# Tuning a nanobody against a Chryseobacterium YD repeat protein

The target is a YD repeat-containing protein from Chryseobacterium: MNISYYDFQNLTDRQTQYELVLTHGRIISERMVSQSRYVLYEISNFSVELIYDNMHNKIIGMNLFEKHSSYR

The starting nanobody, numbered sequentially rather than by an antibody scheme, is: QVQLVESGGGLVQAGDSLRVSCAGSGFTFRVYRMGWFRQAPGKEREFVASILSDGRADYADSVRGRFTISRDNAESMMYLQMNSLKPEDTAVYYCAAGLNLLVPGTRLEEYDYWGQGTQVTVSS

Predicted starting complex, target first:
């Protein structure tokens, strides 16, 4: 899939964003912090970290990373 | 809009087999874990089986070895094959979906969407 960071960020439906990440993303890493699981995905030229609540095994949020902006 | 529609319930005798189905629409089926729950009159809804997109499954102890959960991601369908049915299996069976690829869900709060249920009645 070829979607820009800004087009993704501007989607208004969070469930659609999560589905896109899970459909098209490639897992880069996982980490546990307290009762949350953080799973980092790479999509096109940016990254999305999905946050799972281990207690309910649901996605409760996400962090977006514009990869190229981190080297300025 | 998300829809889950169960079918295939009915009246059978103890020892019989029955297959119930769940059709999903309005969402990207293959990125959801799917589950079957059931509720007998006067009881709380209880876990029966769950299945991840890649086919990994988990079962309640009361049905393990008798029930088999499966899914067809291309057709957006989930199934429950119920063998060696007992009167205790009598319940409304509910299809559920939750957005997770990693962990099967055994609890109600782990699922986002629910179907209307299909009645399974097992007579002795």
């Amino acid at each position: 899939m070829n979607i820009s960071y800004y087009d993704f960020q501007n989607l208004t439906d969070r469930q659609t964003q999560y589905e896109l990440v899970l459909t098209h993303g490639r897992i880069i890493s996982e980490r546990m912090v307290s009762q949350s699981r953080y799973v980092l995905y790479e999509i096109s030229n940016f990254s999305v970290e999905l946050i799972y609540d281990n207690m309910h095994n649901k996605i409760i949020g996400m962090n977006l990373f514009e990869k190229h902006s981190s080297y300025r | 809009q998300v829809q889950l529609v169960e079918s295939g319930g009915g009246l059978v005798q103890a020892g019989d087999s029955l297959r119930v189905s769940c059709a999903g629409s309005g969402f990207t089926f293959r990125v959801y874990r799917m589950g079957w729950f059931r509720q007998a009159p006067g009881k709380e809804r209880e876990f029966v089986a769950s299945i991840l997109s890649d086919g990994r499954a988990d079962y309640a102890d009361s049905v393990r070895g008798r029930f088999t959960i499966s899914r067809d991601n291309a057709e957006s369908m989930m199934y429950l094959q119920m063998n060696s049915l007992k009167p205790e299996d009598t319940a409304v069976y509910y299809c559920a979906a939750g957005l997770n690829l990693l962990v099967p869900g055994t609890r109600l709060e782990e699922y986002d969407y629910w179907g209307q249920g299909t009645q399974v009645t097992v007579s002795s």

Every structure and binding outcome here comes from prediction, and none has been measured.

## 1. R30K and D112R

Problem: In the nanobody's CDR1 loop, R30 only grazes target T23, while D112 in CDR3 forms a salt bridge with target K58. What do R30K and D112R do together?

Solution: The design ranks lower than the start and is dropped. It has no reliable bound structure to inspect. Putting a positive charge opposite target K58 is a plausible cause, though the two substitutions are not tested separately.

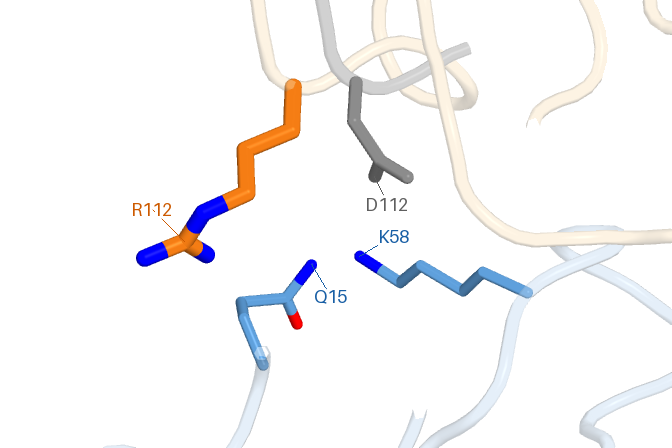
D112R near target Q15 and K58, with the old side chain in gray, the new one in orange and target residues in blue. The close-ups each come from a single predicted structure, whose polar contacts are dashed; only those that persist from model to model count as bonds in the text.

## 2. R107N and E110L

Problem: In CDR3, R107 hydrogen-bonds to the backbone of target M55, and E110 rests against target H56 and N57, hydrogen-bonding to the latter. How does R107N with E110L fare?

Solution: It is a far poorer predicted binder, so the starting design stays. Its placement is uncertain, but asparagine may lack arginine's reach, and a leucine side chain cannot hydrogen-bond.

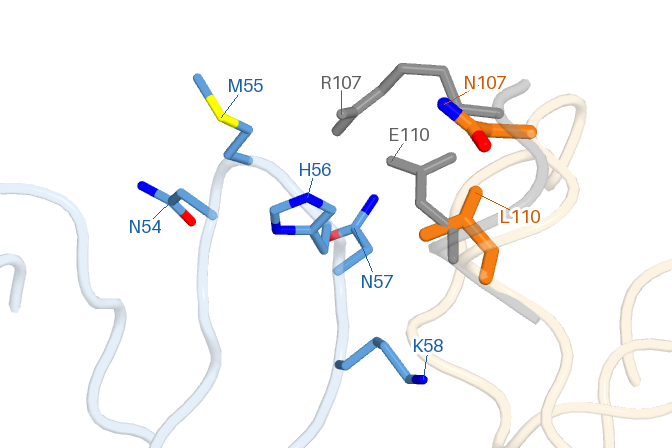
E110L and R107N beside the target stretch from N54 to K58.

## 3. L101V

Problem: L101 in CDR3 lies against L22 on a target helix. What happens when L101V shortens it?

Solution: The ranking is essentially unchanged, and the substitution is not kept. V101 meets target Y52, N57 and K58 instead. Binder L102 gains contact with target R37, while binder N100 leaves target Y52. The loop seems to trade one arrangement for another of similar value.

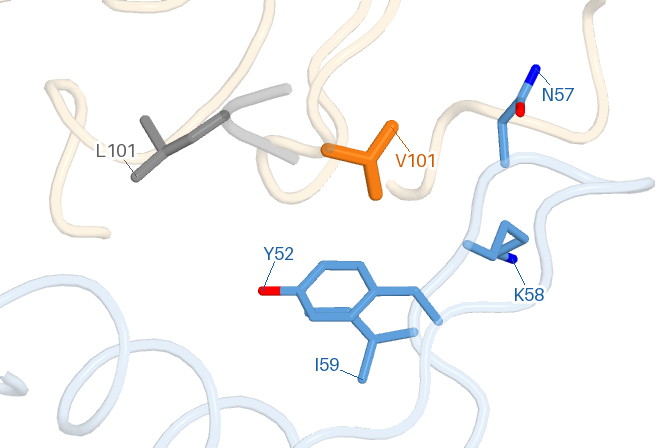
L101V near target Y52, N57, K58 and I59, with the old binder laid onto the new pose.

## 4. Y32E and R107I

Problem: Y32 in CDR1 hydrogen-bonds to target Q15 and E19 and also leans on E19. Binder R107 bonds to the backbone of target M55. What follows from Y32E and R107I?

Solution: The pair is expected to reduce affinity sharply and is discarded. No dependable complex emerges. Glutamate may be repelled by target E19, and isoleucine cannot supply arginine's side-chain hydrogen bond.

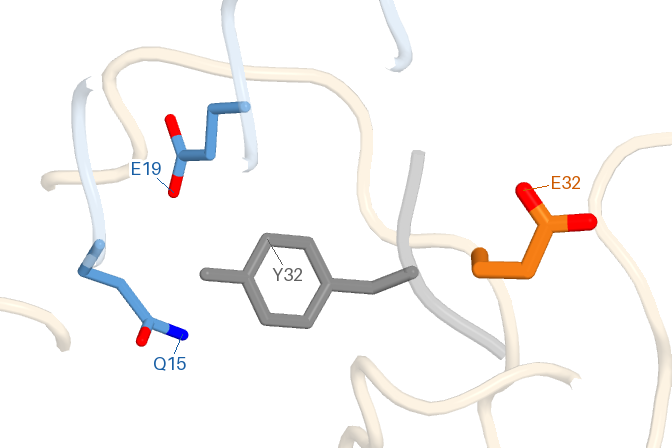
Y32E near target Q15 and E19, with the variant laid onto the earlier pose.

## 5. V31A

Problem: V31 in CDR1 sits against target L22 and T23. How does trimming it with V31A affect the design?

Solution: It ranks higher and becomes the best design so far. A31 contacts target E19, and neighboring binder R30 settles against target T23. The smaller side chain probably lets CDR1 fit more closely along the helix.

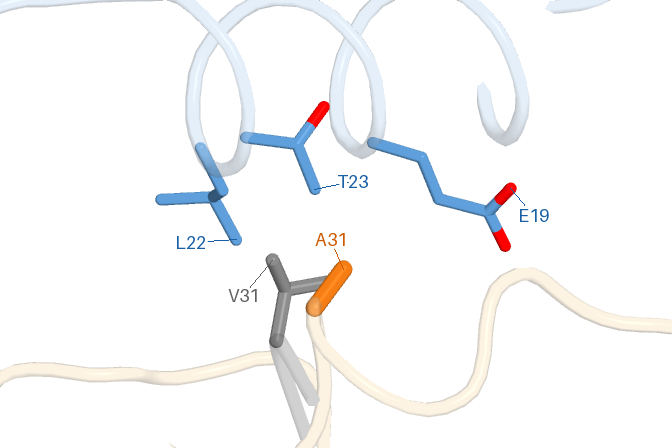
V31A beside target E19, L22 and T23.

## 6. R33S and L102F

Problem: R33 in CDR1 hydrogen-bonds to the backbone of target N57, and L102 in CDR3 touches target Y52. With A31 in place, what do R33S and L102F bring?

Solution: The result is a poorer predicted binder, and neither substitution is kept. F102 contacts target R37 and Y52, and the backbones of F102 and V103 bond to target N57. However, S33 finds no lasting partner, binder N100 loses its bond to target N57, and binder T28 loses its backbone bond and packing with target E19. Those losses may outweigh what the ring adds.

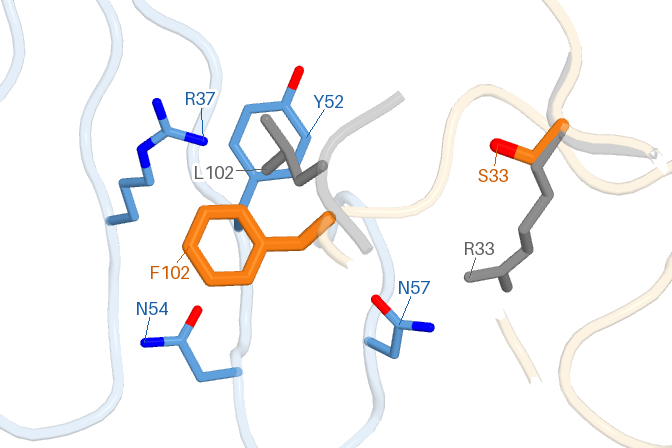
L102F and R33S near target R37, Y52, N54 and N57, with the old binder laid onto the new pose.

## 7. L99Y and N100M

Problem: In CDR3, L99 nestles among target Y18, L22 and I59, while N100 touches target Y52 and bonds to the N57 backbone. What is the effect of L99Y with N100M?

Solution: This design ranks far lower and is set aside. Y99 keeps leucine's partners and adds target Q15, but M100 loses the hydrogen bond and only brushes target Y52. Binder L102 also comes away from Y52. Tyrosine's bulk or the missing asparagine could be displacing the loop.

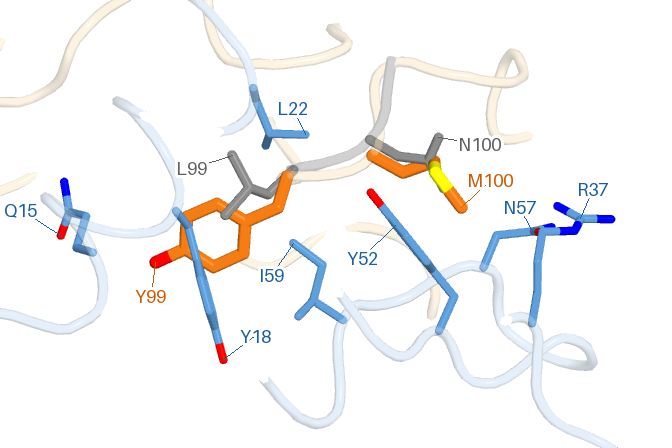
L99Y and N100M among target Q15, Y18, L22, Y52, N57 and I59.

## 8. F27M and R30D

Problem: In CDR1, F27 skims target Q15 and E19, while R30 now rests on target T23 and bonds to its backbone. Where do F27M and R30D leave the design?

Solution: They are expected to enhance affinity, and both join A31 in the best design so far. M27 remains peripheral and D30 hardly reaches target T23, but the backbone of binder G26 gains a hydrogen bond to target Q15. A small loop adjustment may help, although the contacts do not clearly explain the gain.

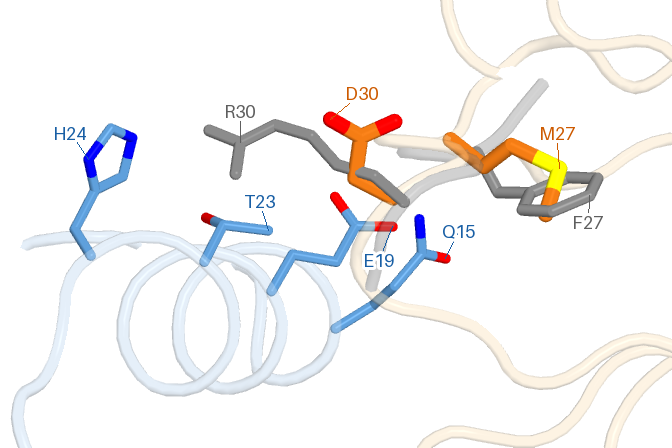
R30D and F27M beside target Q15, E19, T23 and H24.

## 9. L101V and L102F

Problem: Binder L101 touches target L22, and binder L102 touches target Y52. What happens when L101V and L102F are made together?

Solution: This is a far better predicted binder, and both substitutions carry forward. V101 lies against target Y52, N57 and K58, while F102 spreads across I27, R37, V39 and Y52 on the target's strands. Binder V103 gains a backbone bond to target N57, and binder L99 reaches target Q15.

Binder G26 and N100 lose their hydrogen bonds to the target, and N100 leaves target Y52. Covering a largely hydrophobic patch with a broad ring probably more than repays this, with valine perhaps helping to position it.

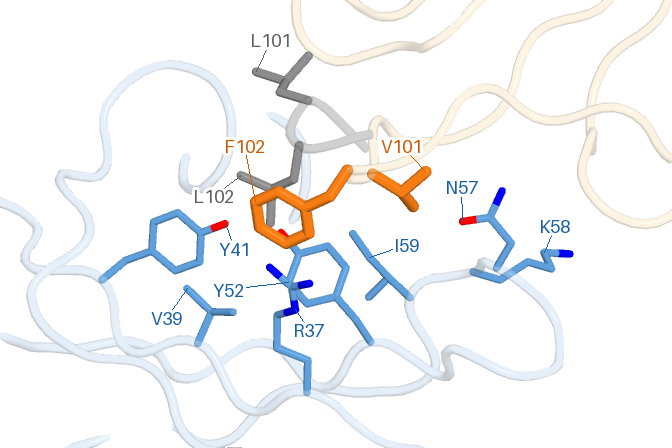
L102F and L101V with target R37, V39, Y41, Y52, N57 and K58.

## 10. T28V and Y113F

Problem: T28 in CDR1 bonds to target E19 through both backbone and side chain, and lies against E19 and T23. Y113 in CDR3 rests on target Q15. What comes of removing both hydroxyls with T28V and Y113F?

Solution: The design ranks about level, so the best design so far stands. V28 keeps the backbone bond and packing with target E19. Binder F113 and L99 ease away from target Q15, while binder G26 regains its bond there. Neither hydroxyl appears essential.

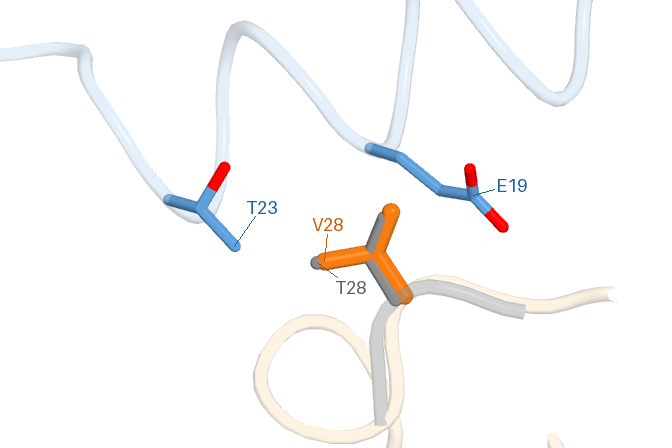
T28V beside target E19 and T23.

## 11. M27N and R33N

Problem: Binder M27 makes only glancing contact with target E19, and binder R33 bonds to the backbone of target N57. How do M27N and R33N perform?

Solution: A large drop in affinity is expected, and the pair is rejected. The nanobody cannot be placed with confidence. Asparagine at position 33 may be too short to reach target N57, though M27N could also contribute.

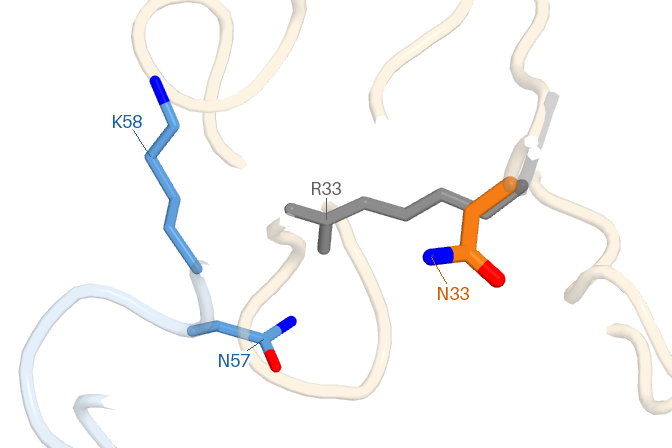
R33N near target N57 and K58, with the variant laid onto the earlier pose.

## 12. D30S and Y32S

Problem: Binder D30 scarcely meets target T23, while binder Y32 hydrogen-bonds to target Q15 and E19. What do two serines, D30S and Y32S, do here?

Solution: They give a much poorer predicted binder and are not retained. Without a trustworthy pose the reason is tentative, but serine's hydroxyl sits too near the backbone to stand in for tyrosine's, and the ring is gone.

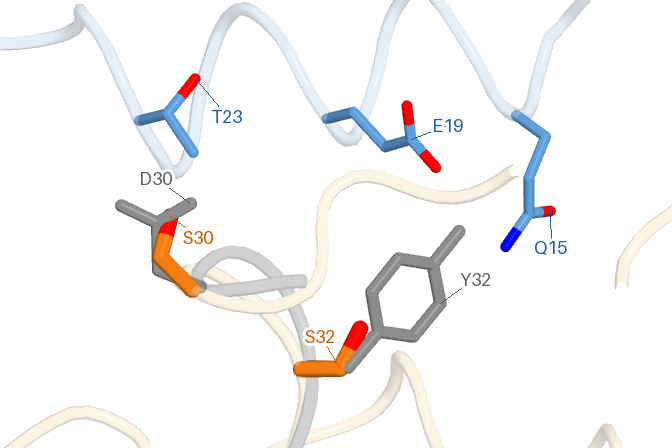
Y32S and D30S near target Q15, E19 and T23, with the variant laid onto the earlier pose.

## 13. F102L

Problem: Binder F102 covers target I27, R37, V39 and Y52. What happens when F102L restores the original leucine while V101 stays?

Solution: The design ranks far lower, so F102 remains. L102 manages only a faint contact with target R37. This single substitution isolates the phenylalanine's contribution, and suggests that with V101 present, leucine lacks the reach and flat surface to cover the patch.

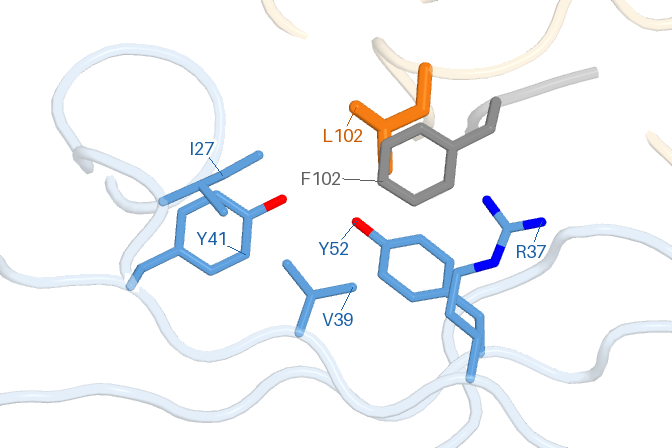
F102L against target I27, R37, V39, Y41 and Y52.

## 14. T28L and V101N

Problem: Binder T28 bonds to target E19 and touches T23, while binder V101 sits against target Y52, N57 and K58. What do T28L and V101N change?

Solution: They are expected to reduce affinity greatly and are dropped. L28 keeps the backbone bond and packing with target E19, but N101 merely grazes target L22. Binder V103 loses its bond to target N57 and binder L99 leaves target Q15, although binder N100 and E109 recover earlier contacts. Since design 10 tolerates valine at position 28, the polar N101 is the likelier cause.

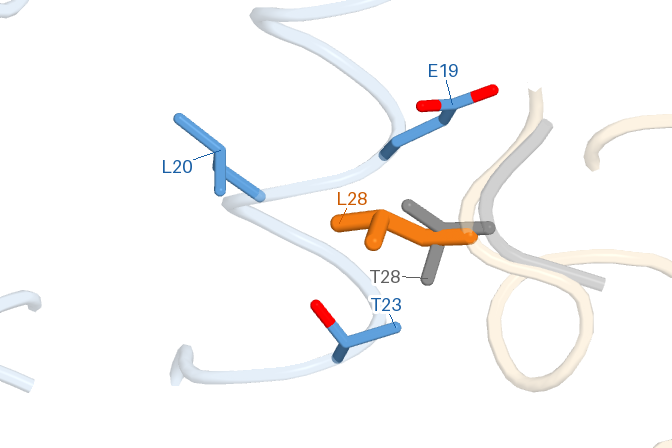
T28L beside target E19, L20 and T23.

## 15. V103E

Problem: V103 in CDR3 hydrogen-bonds to target N57 through its backbone. How does the design respond to V103E?

Solution: It becomes a far poorer predicted binder, and valine stays. E103 loses the bond and is left at the fringe of target N57. A side chain can influence where its backbone sits, so replacing compact, branched valine with charged, flexible glutamate may alter the loop's shape.

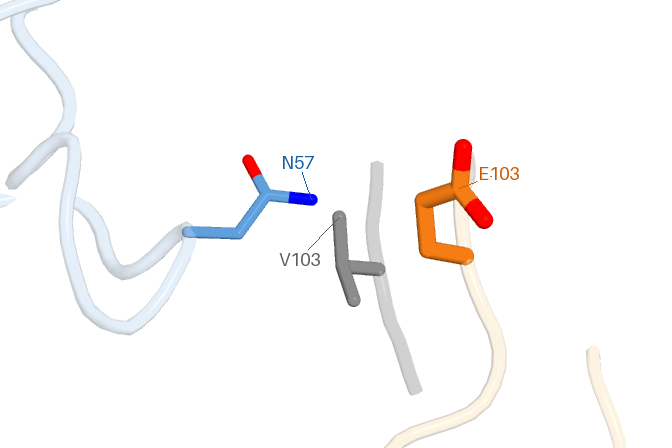
V103E next to target N57.

## 16. Y32M and G105K

Problem: Binder Y32 bonds to target Q15 and E19, and G105 in CDR3 lightly brushes target N57. What is the result of Y32M with G105K?

Solution: The pair ranks far lower and is discarded, with no convincing bound arrangement. Methionine cannot reproduce tyrosine's hydrogen bonds, and lysine may crowd a loop position suited to glycine. Either could account for the drop.

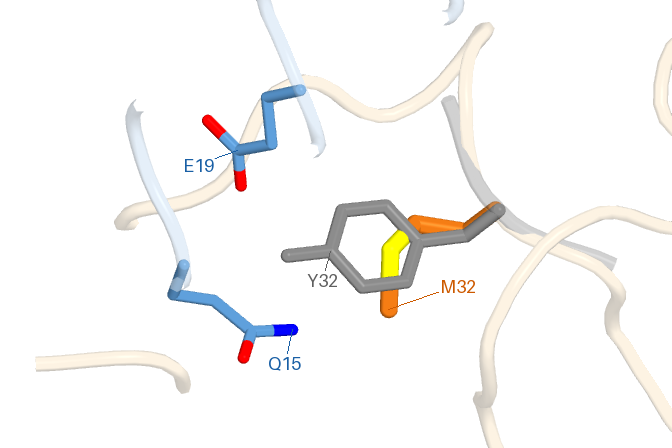
Y32M near target Q15 and E19, with the variant laid onto the earlier pose.

## 17. R33F and Y113D

Problem: Binder R33 bonds to the backbone of target N57, and binder Y113 leans on target Q15. How do R33F and Y113D compare with the best design so far?

Solution: They are expected to reduce affinity substantially, and neither is kept. F33 only skims target N57, and D113 has no consistent partner. Binder V101 leaves target Y52 and N57, and binder L99 leaves target Q15. New contacts from binder G26 and N100 apparently fail to make up for the disturbed CDR3.

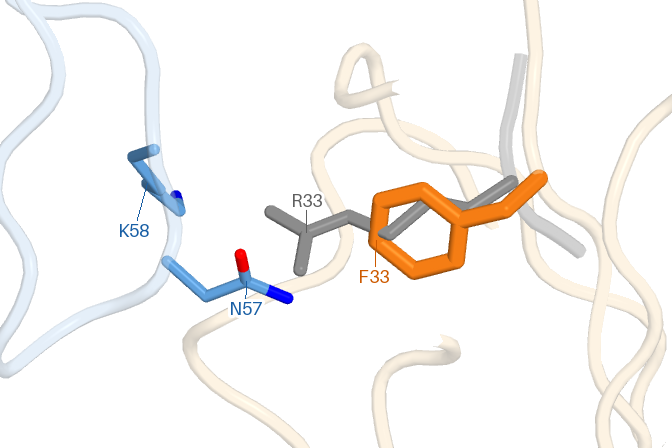
R33F beside target N57 and K58.

## What this target wants from a binder

The best overall is design 9, which carries F27M, R30D, V31A, L101V and L102F. It ranks far higher than the start, and its interface is predicted with confidence.

Its sequence is: QVQLVESGGGLVQAGDSLRVSCAGSGMTFDAYRMGWFRQAPGKEREFVASILSDGRADYADSVRGRFTISRDNAESMMYLQMNSLKPEDTAVYYCAAGLNVFVPGTRLEEYDYWGQGTQVTVSS

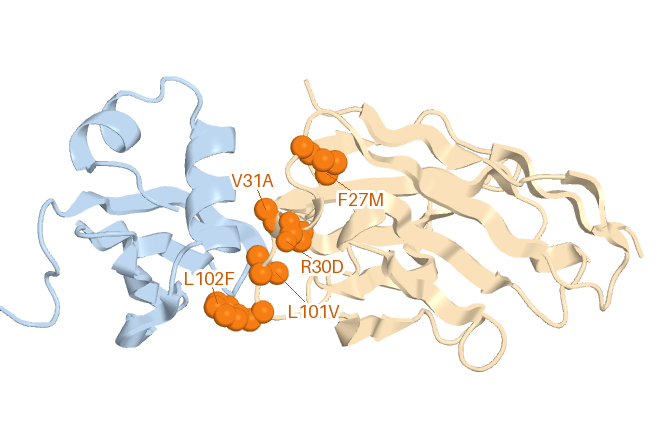
The final complex, with the target in pale blue, the binder in pale orange and side chains that differ from the start as orange spheres.

The predictions favor a hydrophobic stretch of CDR3 with carefully matched shapes. Binder L99 fits against target Q15, Y18, L22 and I59, compact V101 meets target Y52, N57 and K58, and aromatic F102 covers target I27, R37, V39 and Y52. Context matters: V101 alone is neutral, and F102 paired with R33S ranks lower, yet V101 and F102 together give the largest predicted gain.

Along the target helix, the favored CDR1 has a small alanine at 31, a tyrosine at 32 bonding to target Q15 and E19, and a backbone bond from position 28 to target E19. Binder M27 and D30 help as a pair despite making little direct contact.

Around target residues 55 to 58, the predictions favor keeping the polar network. Binder R33 and R107 reach the target backbone, binder E110 and the V103 backbone bond to target N57, and binder D112 pairs with target K58.

The clearest things to avoid are leucine at binder position 102 alongside V101, and glutamate at 103, each tested alone. Every design that replaces binder Y32, R33 or R107 also ranks lower, as do those with L99Y and N100M, V101N, E110L or D112R. Those warnings come from paired substitutions, so each residue's share of the predicted loss remains uncertain.